# Side-chain swaps in a minibinder against a bacterial methyl-accepting chemotaxis protein

The target, from a bacterial methyl-accepting chemotaxis protein, has the sequence: MSDFFPWKDHYATGIPSIDSQHRRLVGLINELFLAMKEGKGNDILGKVLHDLAAYTKTHFAHEEKLFAEHRYPKAAVHIREHQGLVQQVADVSKDLAAGKPVLTLRVMNLLKDWLNTHILGSDQAYAPFLRERGVQ

The starting binder, 73 residues long, has the sequence: QDEEDEEEQREFYEDMLVEAKREYIEYKEKLINAVENYSTADDEAREKIKEYMAAIIEAKQEIEQFEEILRNQ

Predicted complex (target, then binder):
């Protein structure tokens, strides 16, 4: 049993470049969840947070470039959401680097909320707009 | 379908509840050890005690929330 959160068809935006990046986030969720079930979540928190920070740099920059190129009407609201997510990752990463306790479930909650509200919510909202403009 | 998604969501929160209880116990044990070795002049030990207490409170709040979610299903 390799994945708890298998990729599901309704996760797709229909924009292949975006869906590839979203699959990476789902992969991070599964990686931490499986480690958590083995009692080893804390062992991989540094790796997960590092990969998440790299994900935000790539994925958010890609989306924001598309919003600017196509003048997506809700770009400002979406970018504010990106900034909030970046801050959450930075806060947890700072705590971990300082040697403070960081609960595995805190990072799991962050990732699950990210999936539900950003990936399945906000990113789905822009999908018809960008598909109509031929974005791949 | 909807029943499969509801079962997956329930299983997720059951696993999260198990983890929350495990982390709650872990940090209670760390707190006990820190208190037993505590010197009132040791500011780093005092700060660690505060941090462990905060982690315990966080884990307990999550336990209560996950139990409520599971109760309402």
């Amino acid at each position: 049993m390799s994945d708890f959160f298998p990729w599901k068809d309704h996760y797709a935006t229909g924009i292949p470049s975006i869906d590839s990046q979203h699959r990476r986030l789902v992969g991070l969720i599964n990686e931490l969840f499986l480690a958590m079930k083995e009692g080893k979540g804390n062992d991989i928190l540094g790796k997960v947070l590092h990969d998440l920070a790299a994900y935000t740099k790539t994925h958010f920059a890609h989306e924001e470039k598309l919003f600017a190129e196509h003048r997506y009407p809700k770009a400002a609201v979406h970018i504010r959401e990106h900034q909030g997510l970046v801050q959450q990752v930075a806060d947890v990463s700072k705590d971990l680097a300082a040697g403070k306790p960081v609960l595995t479930l805190r990072v799991m909650n962050l990732l699950k909320d990210w999936l539900n509200t950003h990936i399945l919510g906000s990113d789905q909202a822009y999908a018809p707009f960008l598909r109509e403009r031929g974005v791949q | 379908q909807d029943e499969e998604d509801e079962e997956e969501q329930r299983e997720f929160y059951e696993d999260m509840l198990v983890e929350a209880k495990r982390e709650y116990i872990e940090y209670k044990e760390k707190l006990i050890n820190a208190v037993e070795n505590y010197s009132t002049a040791d500011d780093e030990a005092r700060e660690k005690i505060k941090e462990y207490m905060a982690a315990i409170i966080e884990a307990k709040q999550e336990i209560e929330q996950f139990e409520e979610i599971l109760r309402n299903q």

The site combines helical target residues, including Phe33, Met36, Lys37, Leu105, Met108 and Asn109, with loops around Phe4 and from Gly99 to Leu103. The binder's first helix spans the site, while its second runs past target Pro101, Leu103 and Leu105. All structures and binding changes here are computed predictions rather than laboratory measurements.

## Arginine in place of Ala20, asparagine in place of Glu51

Binder Ala20, in the first helix, grazes target Leu105, while Glu51, in the second, rests on target Lys100 and Pro101. The doubly swapped binder is predicted to grip far less tightly than the starting design, which remains the current lead. No reliable pose emerges. Arginine may crowd the interface, or asparagine may lose an attraction to target Lys100.

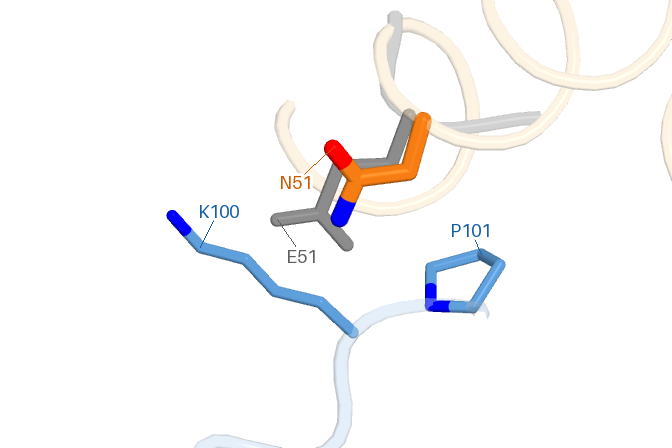
Asparagine (orange) in place of Glu51 (gray), laid onto the earlier pose beside target Lys100 and Pro101 (blue). These views use one predicted model apiece and draw its polar contacts as dashes; some don't hold up in repeat predictions, and the text doesn't count them.

## Phenylalanine in place of Glu11, glutamate in place of Phe12

In the first helix, Glu11 touches target Phe4, and Phe12 lies against target Phe4, Phe5, Phe33, Met108 and Lys112. If we introduce both swaps, we expect much looser binding. The candidate cannot be placed with confidence, plausibly because a carboxylate suits this largely hydrophobic patch poorly.

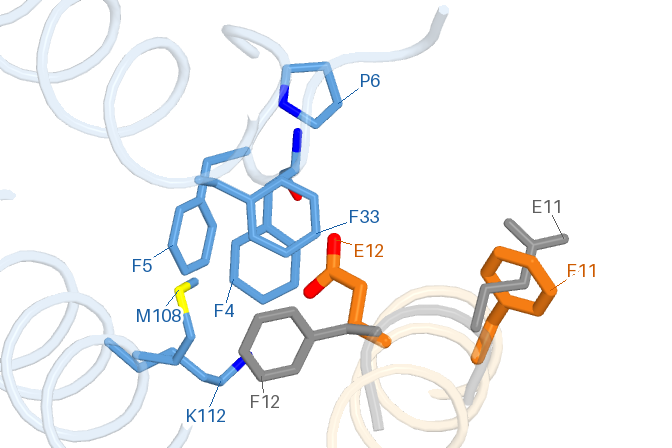
Glutamate in place of Phe12 and phenylalanine in place of Glu11, with target Phe4, Phe5 and Phe33.

## Phenylalanine in place of Met16, tyrosine in place of Glu62

Met16, in the first helix, contacts target Met36, Leu105 and Met108. Glu62, in the second, touches target Leu105 and hydrogen-bonds to Asn109. This candidate is a stronger predicted binder and becomes the current lead.

Phe16 keeps the methionine's partners and adds target Phe33 and Lys112, while binder Phe12 relinquishes target Met108 and Lys112. Tyr62 loses the hydrogen bond but covers target Leu103 and Leu105. Both rings probably bury more hydrophobic surface, though their contributions cannot be separated.

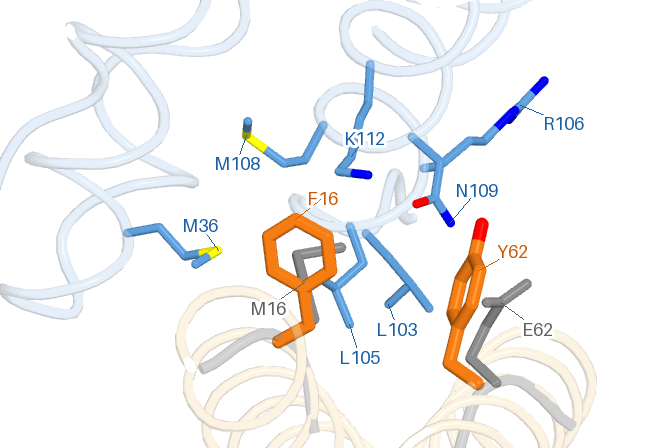
Phenylalanine in place of Met16 and tyrosine in place of Glu62, with target Met36, Leu103, Leu105 and Met108.

## Serine in place of Ala20, leucine in place of Ala59

These alanines, one on each helix, brush target Leu105 and Leu103 respectively. For modelled binding, the pair of swaps is strongly detrimental. Leu59 meets target Leu103, Ser20 makes no lasting contact, and the binder shifts. Despite new contacts elsewhere, Asp15 loses its salt bridge to target Lys37, and Phe16 leaves target Phe33 and Lys112. The added bulk may lever the binder out of position.

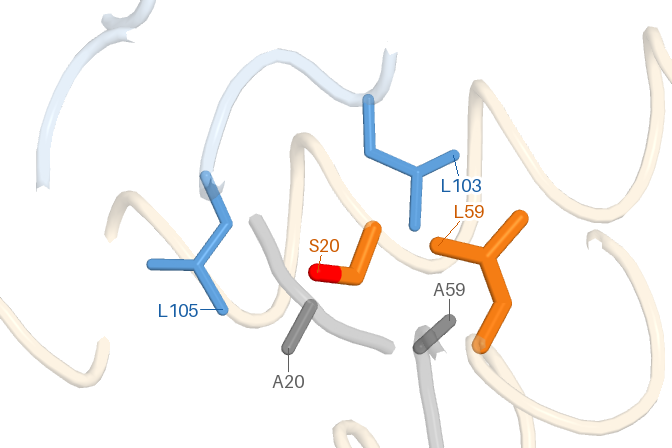
Leucine in place of Ala59 and serine in place of Ala20, with target Leu103 and Leu105.

## Lysine in place of Glu51, valine in place of Phe66

On the second helix, Glu51 adjoins target Lys100 and Pro101, and Phe66 leans on target Leu105. The complex bearing both swaps is predicted to be far looser than with the current lead. Without a dependable pose, repulsion from target Lys100 and lost packing on Leu105 both remain possible causes.

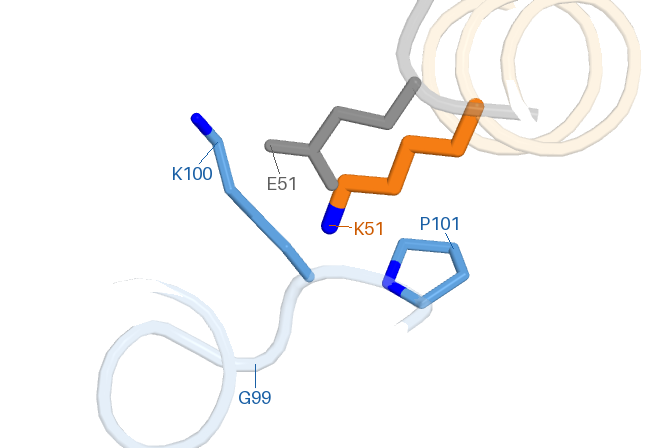
Lysine in place of Glu51, with target Gly99, Lys100 and Pro101.

## Tyrosine in place of Phe66

Here binder Phe66, which contacts target Leu105, changes alone. The tyrosine form is predicted to grip more tightly and is carried forward. Tyr66 exchanges that contact for a hydrogen bond to target Asn109. The added hydroxyl likely explains the gain, partnering an amide that binder Glu62 formerly engaged.

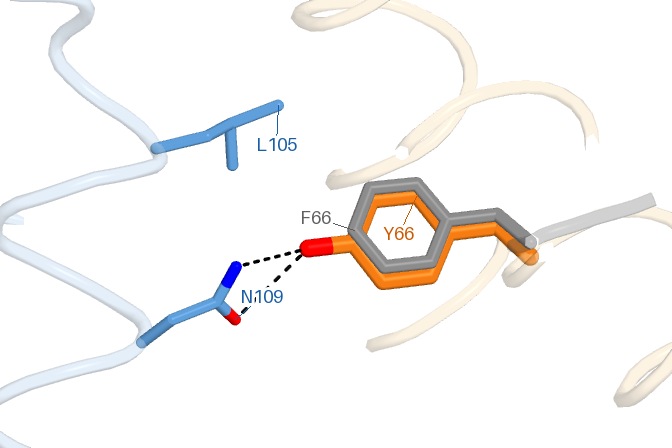
Tyrosine in place of Phe66, with target Leu105 and Asn109.

## Alanine in place of Asp15, glycine in place of Ala20

In the first helix, Asp15 touches target Phe33 and forms a salt bridge with Lys37, while Ala20 skims target Leu105. If we make both swaps, we expect looser binding. Ala15 retains only target Phe33, and Gly20 keeps the marginal contact. The lost charge pair may be responsible, as may glycine's tendency to destabilize helices.

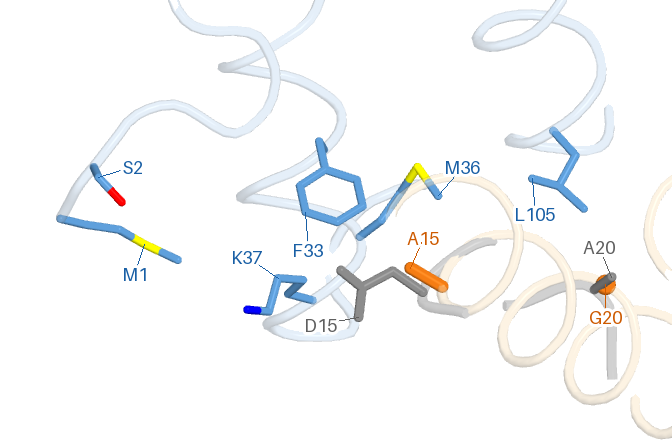
Alanine in place of Asp15 and glycine in place of Ala20, with target Phe33, Lys37 and Leu105.

## Methionine in place of Gln65

Gln65, in the second helix, has no stable partner on the target. As a variant of the current lead, this candidate is a weaker predicted binder. Met65 finds no partner either, so the contacts leave the result unexplained.

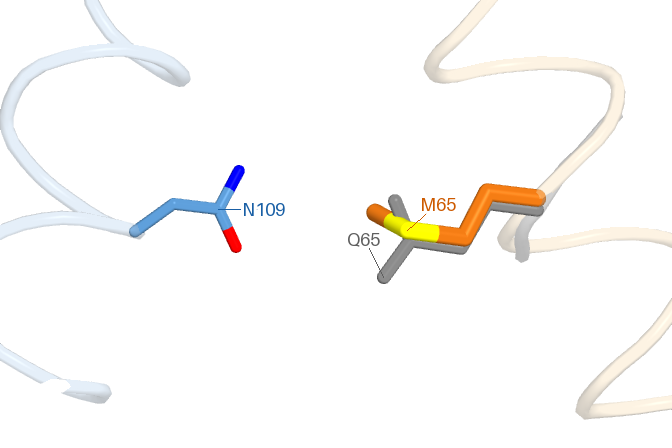
Methionine in place of Gln65, with target Asn109.

## Threonine in place of Glu23, leucine in place of Tyr62

Glu23, in the first helix, contacts target Leu103 and Thr104 and hydrogen-bonds to the backbone of Thr104 and Leu105. Binder Tyr62 covers both target leucines. For predicted binding, these swaps are about neutral, and they are not kept. Thr23 touches only target Leu103, Leu62 only target Leu105, and binder Tyr27 loses target Leu103. The backbone hydrogen bonds appear dispensable, unless the leucine compensates.

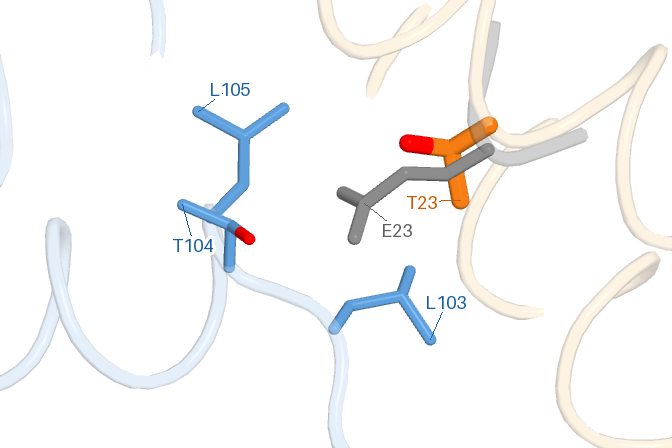
Threonine in place of Glu23, with target Leu103, Thr104 and Leu105.

## Arginine in place of Lys48

Lys48, in the second helix, hydrogen-bonds to the backbone of target Gly99. The modelled complex bearing arginine is about as tight as with the current lead, which stands. Arg48 makes no persistent contact, suggesting that this peripheral bond contributes little.

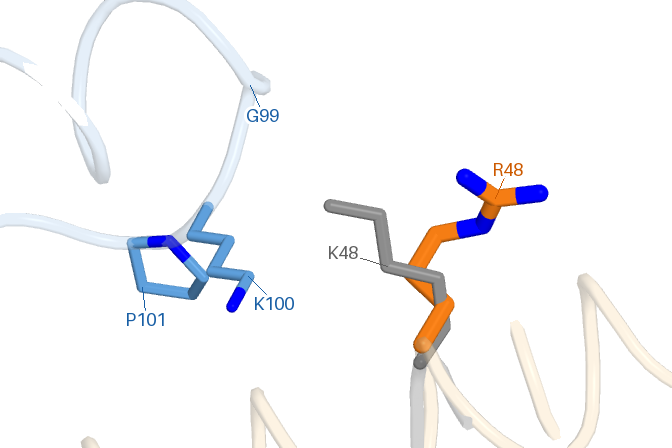
Arginine in place of Lys48, with target Gly99, Lys100 and Pro101.

## Proline in place of Glu23, valine in place of Glu58

These glutamates, one from each helix, touch target Leu103, and Glu23 also contacts target Thr104 and the adjoining backbone. The swapped form is predicted to grip far less tightly. No trustworthy pose results. Since threonine is tolerated at position 23, helix distortion by proline seems likelier than lost hydrogen bonds, though valine may contribute.

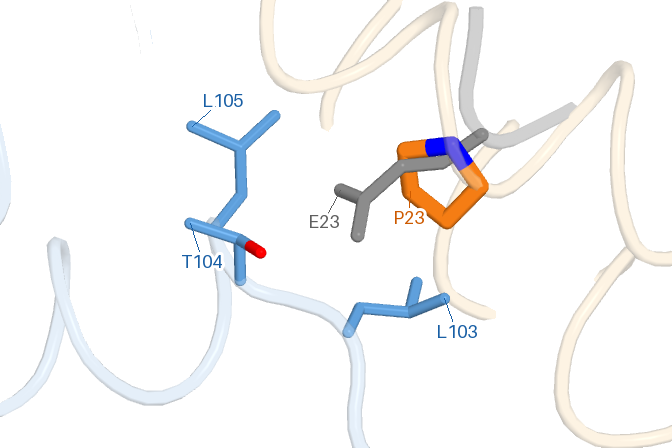
Proline in place of Glu23, laid onto the earlier pose beside target Leu103, Thr104 and Leu105.

## Phenylalanine in place of Tyr52

Tyr52, in the second helix, sits against target Pro101. If we introduce phenylalanine, we expect roughly steady binding, and the current lead is unchanged. Phe52 keeps the contact, so the ring seems sufficient without its hydroxyl.

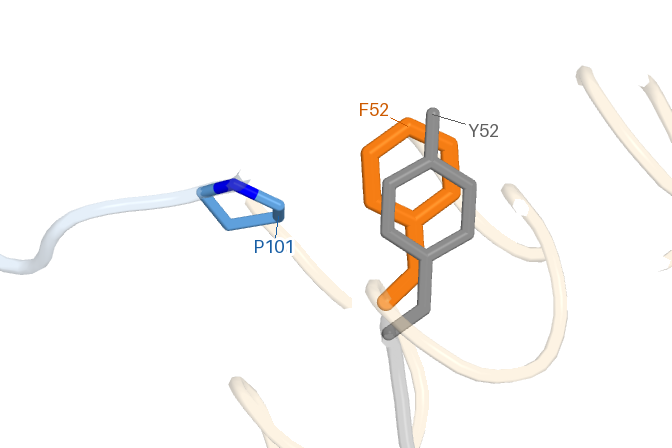
Phenylalanine in place of Tyr52, with target Pro101.

## Aspartate in place of Glu11, glutamine in place of Glu58

In the current lead, Glu11 no longer holds a target contact, while Glu58 rests on target Leu103. This candidate is computed to be about equally effective and is not adopted. Asp11 brushes target Met1 and Ser2, and Gln58 keeps target Leu103, a contact that apparently needs no charge.

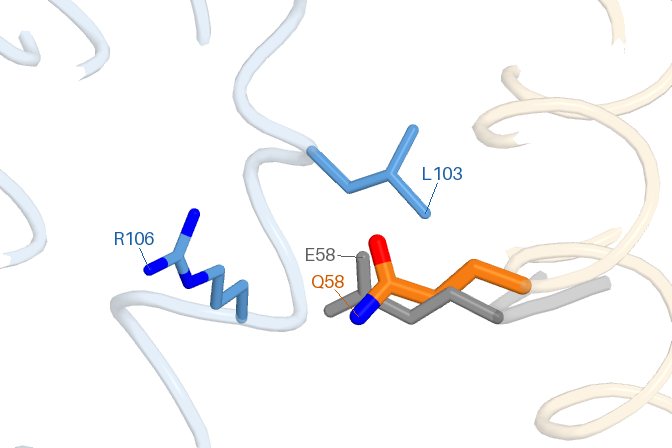
Glutamine in place of Glu58, with target Leu103 and Arg106.

## Isoleucine in place of Phe16

Binder Phe16 now nestles among target Phe33, Met36, Leu105 and Met108. For predicted binding, isoleucine is strongly detrimental. It reaches only target Phe33 and Leu105. Binder Phe12 and Ala20 gain some packing, while Asp15, Glu19 and Glu51 lose some. A short, branched side chain probably cannot fill the space the ring occupies, so hydrophobicity alone seems insufficient.

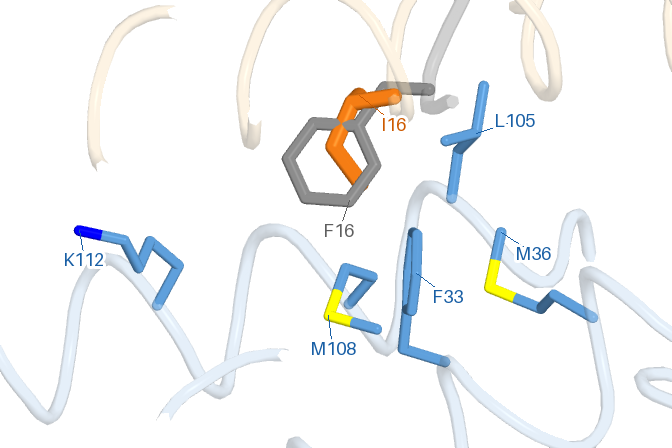
Isoleucine in place of Phe16, with target Phe33, Met36, Leu105 and Met108.

## Arginine in place of Glu11, aspartate in place of Tyr27

In the first helix, Glu11 lacks a regular partner, whereas Tyr27 spans target Pro101 and Leu103. The complex bearing both swaps is predicted to be far looser. Arg11 remains unengaged, and Asp27 scarcely reaches target Leu103. Trading a ring for a small charge beside nonpolar residues is the likelier cause.

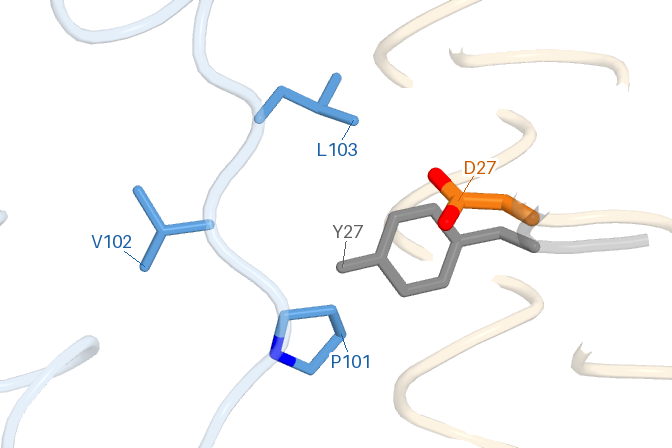
Aspartate in place of Tyr27, with target Pro101, Val102 and Leu103.

## Isoleucine in place of Glu14

Glu14, in the first helix, makes no sustained target contact. The isoleucine form is predicted to grip about as tightly and is not retained. Ile14 is equally unengaged, as befits a position outside the interface.

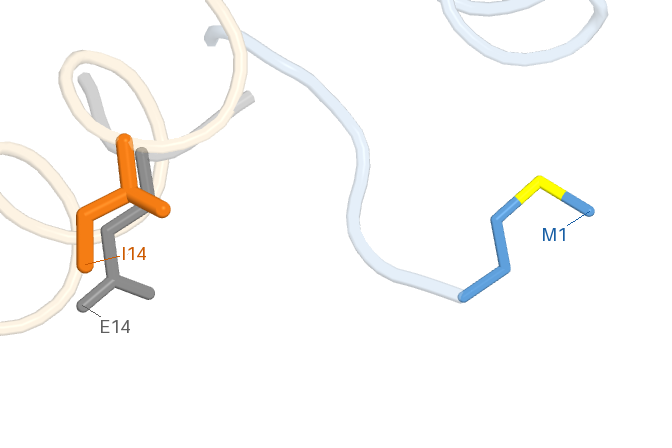
Isoleucine in place of Glu14, with target Met1.

## Asparagine in place of both Asp15 and Tyr66

Binder Asp15 touches target Phe33 and pairs with Lys37, and binder Tyr66 hydrogen-bonds to target Asn109. If we introduce both asparagines, we expect much looser binding. Asn15 keeps its packing without the salt bridge, and Asn66 loses touch with the target. Amid some contacts gained elsewhere, binder Phe16 exchanges target Phe33 and Met36 for Asn109. Losing both polar anchors may unsettle the hydrophobic centre.

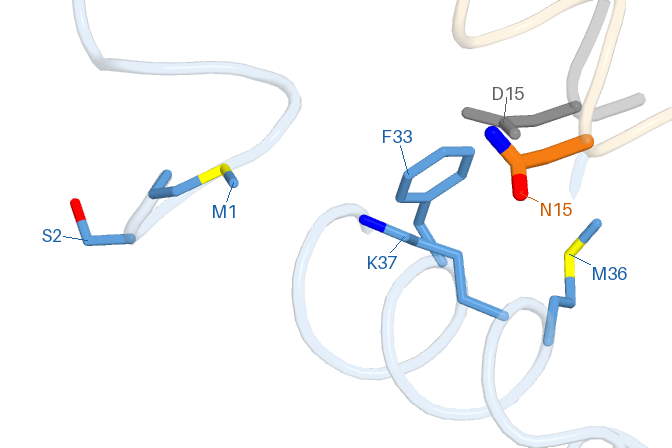
Asparagine in place of Asp15, with target Phe33, Met36 and Lys37.

## The resulting design and what the target favors

The best design carries phenylalanine in place of Met16 and tyrosine in place of both Glu62 and Phe66. Its interface is confidently modelled, and its predicted binding is far better than at the start.

Its sequence is: QDEEDEEEQREFYEDFLVEAKREYIEYKEKLINAVENYSTADDEAREKIKEYMAAIIEAKQYIEQYEEILRNQ

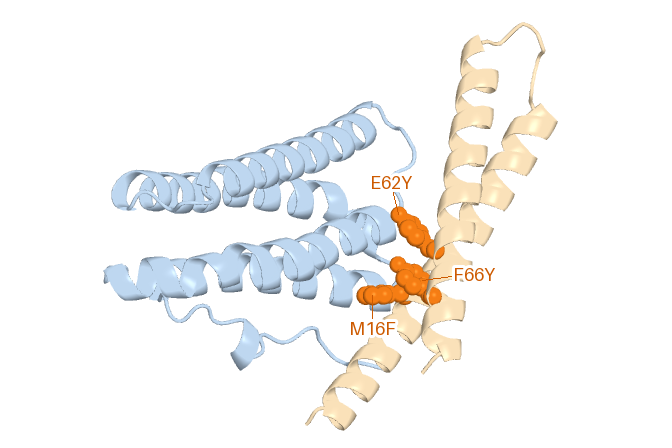
The final complex, with the target pale blue, the binder pale orange and the swapped side chains as orange spheres.

The predictions favor an aromatic ring at binder position 16, among target Phe33, Met36, Leu105 and Met108, and a tyrosine at 66 that reaches target Asn109. Single swaps support both. Paired swaps suggest, less firmly, rings at 12 and 27 for target Phe4 and Pro101, tyrosine or leucine at 62 for target Leu105, acidic residues at 15 and 51 near target Lys37 and Lys100, and alanines at 20 and 59.

Binder positions 14, 48 and 52 tolerate the swaps tried, and 58 accepts glutamine. The predictions disfavor isoleucine at 16 and methionine at 65 and, with less certainty, acidic residues in place of the interface rings, added bulk at the close-lying alanines, and proline or glycine within the first helix.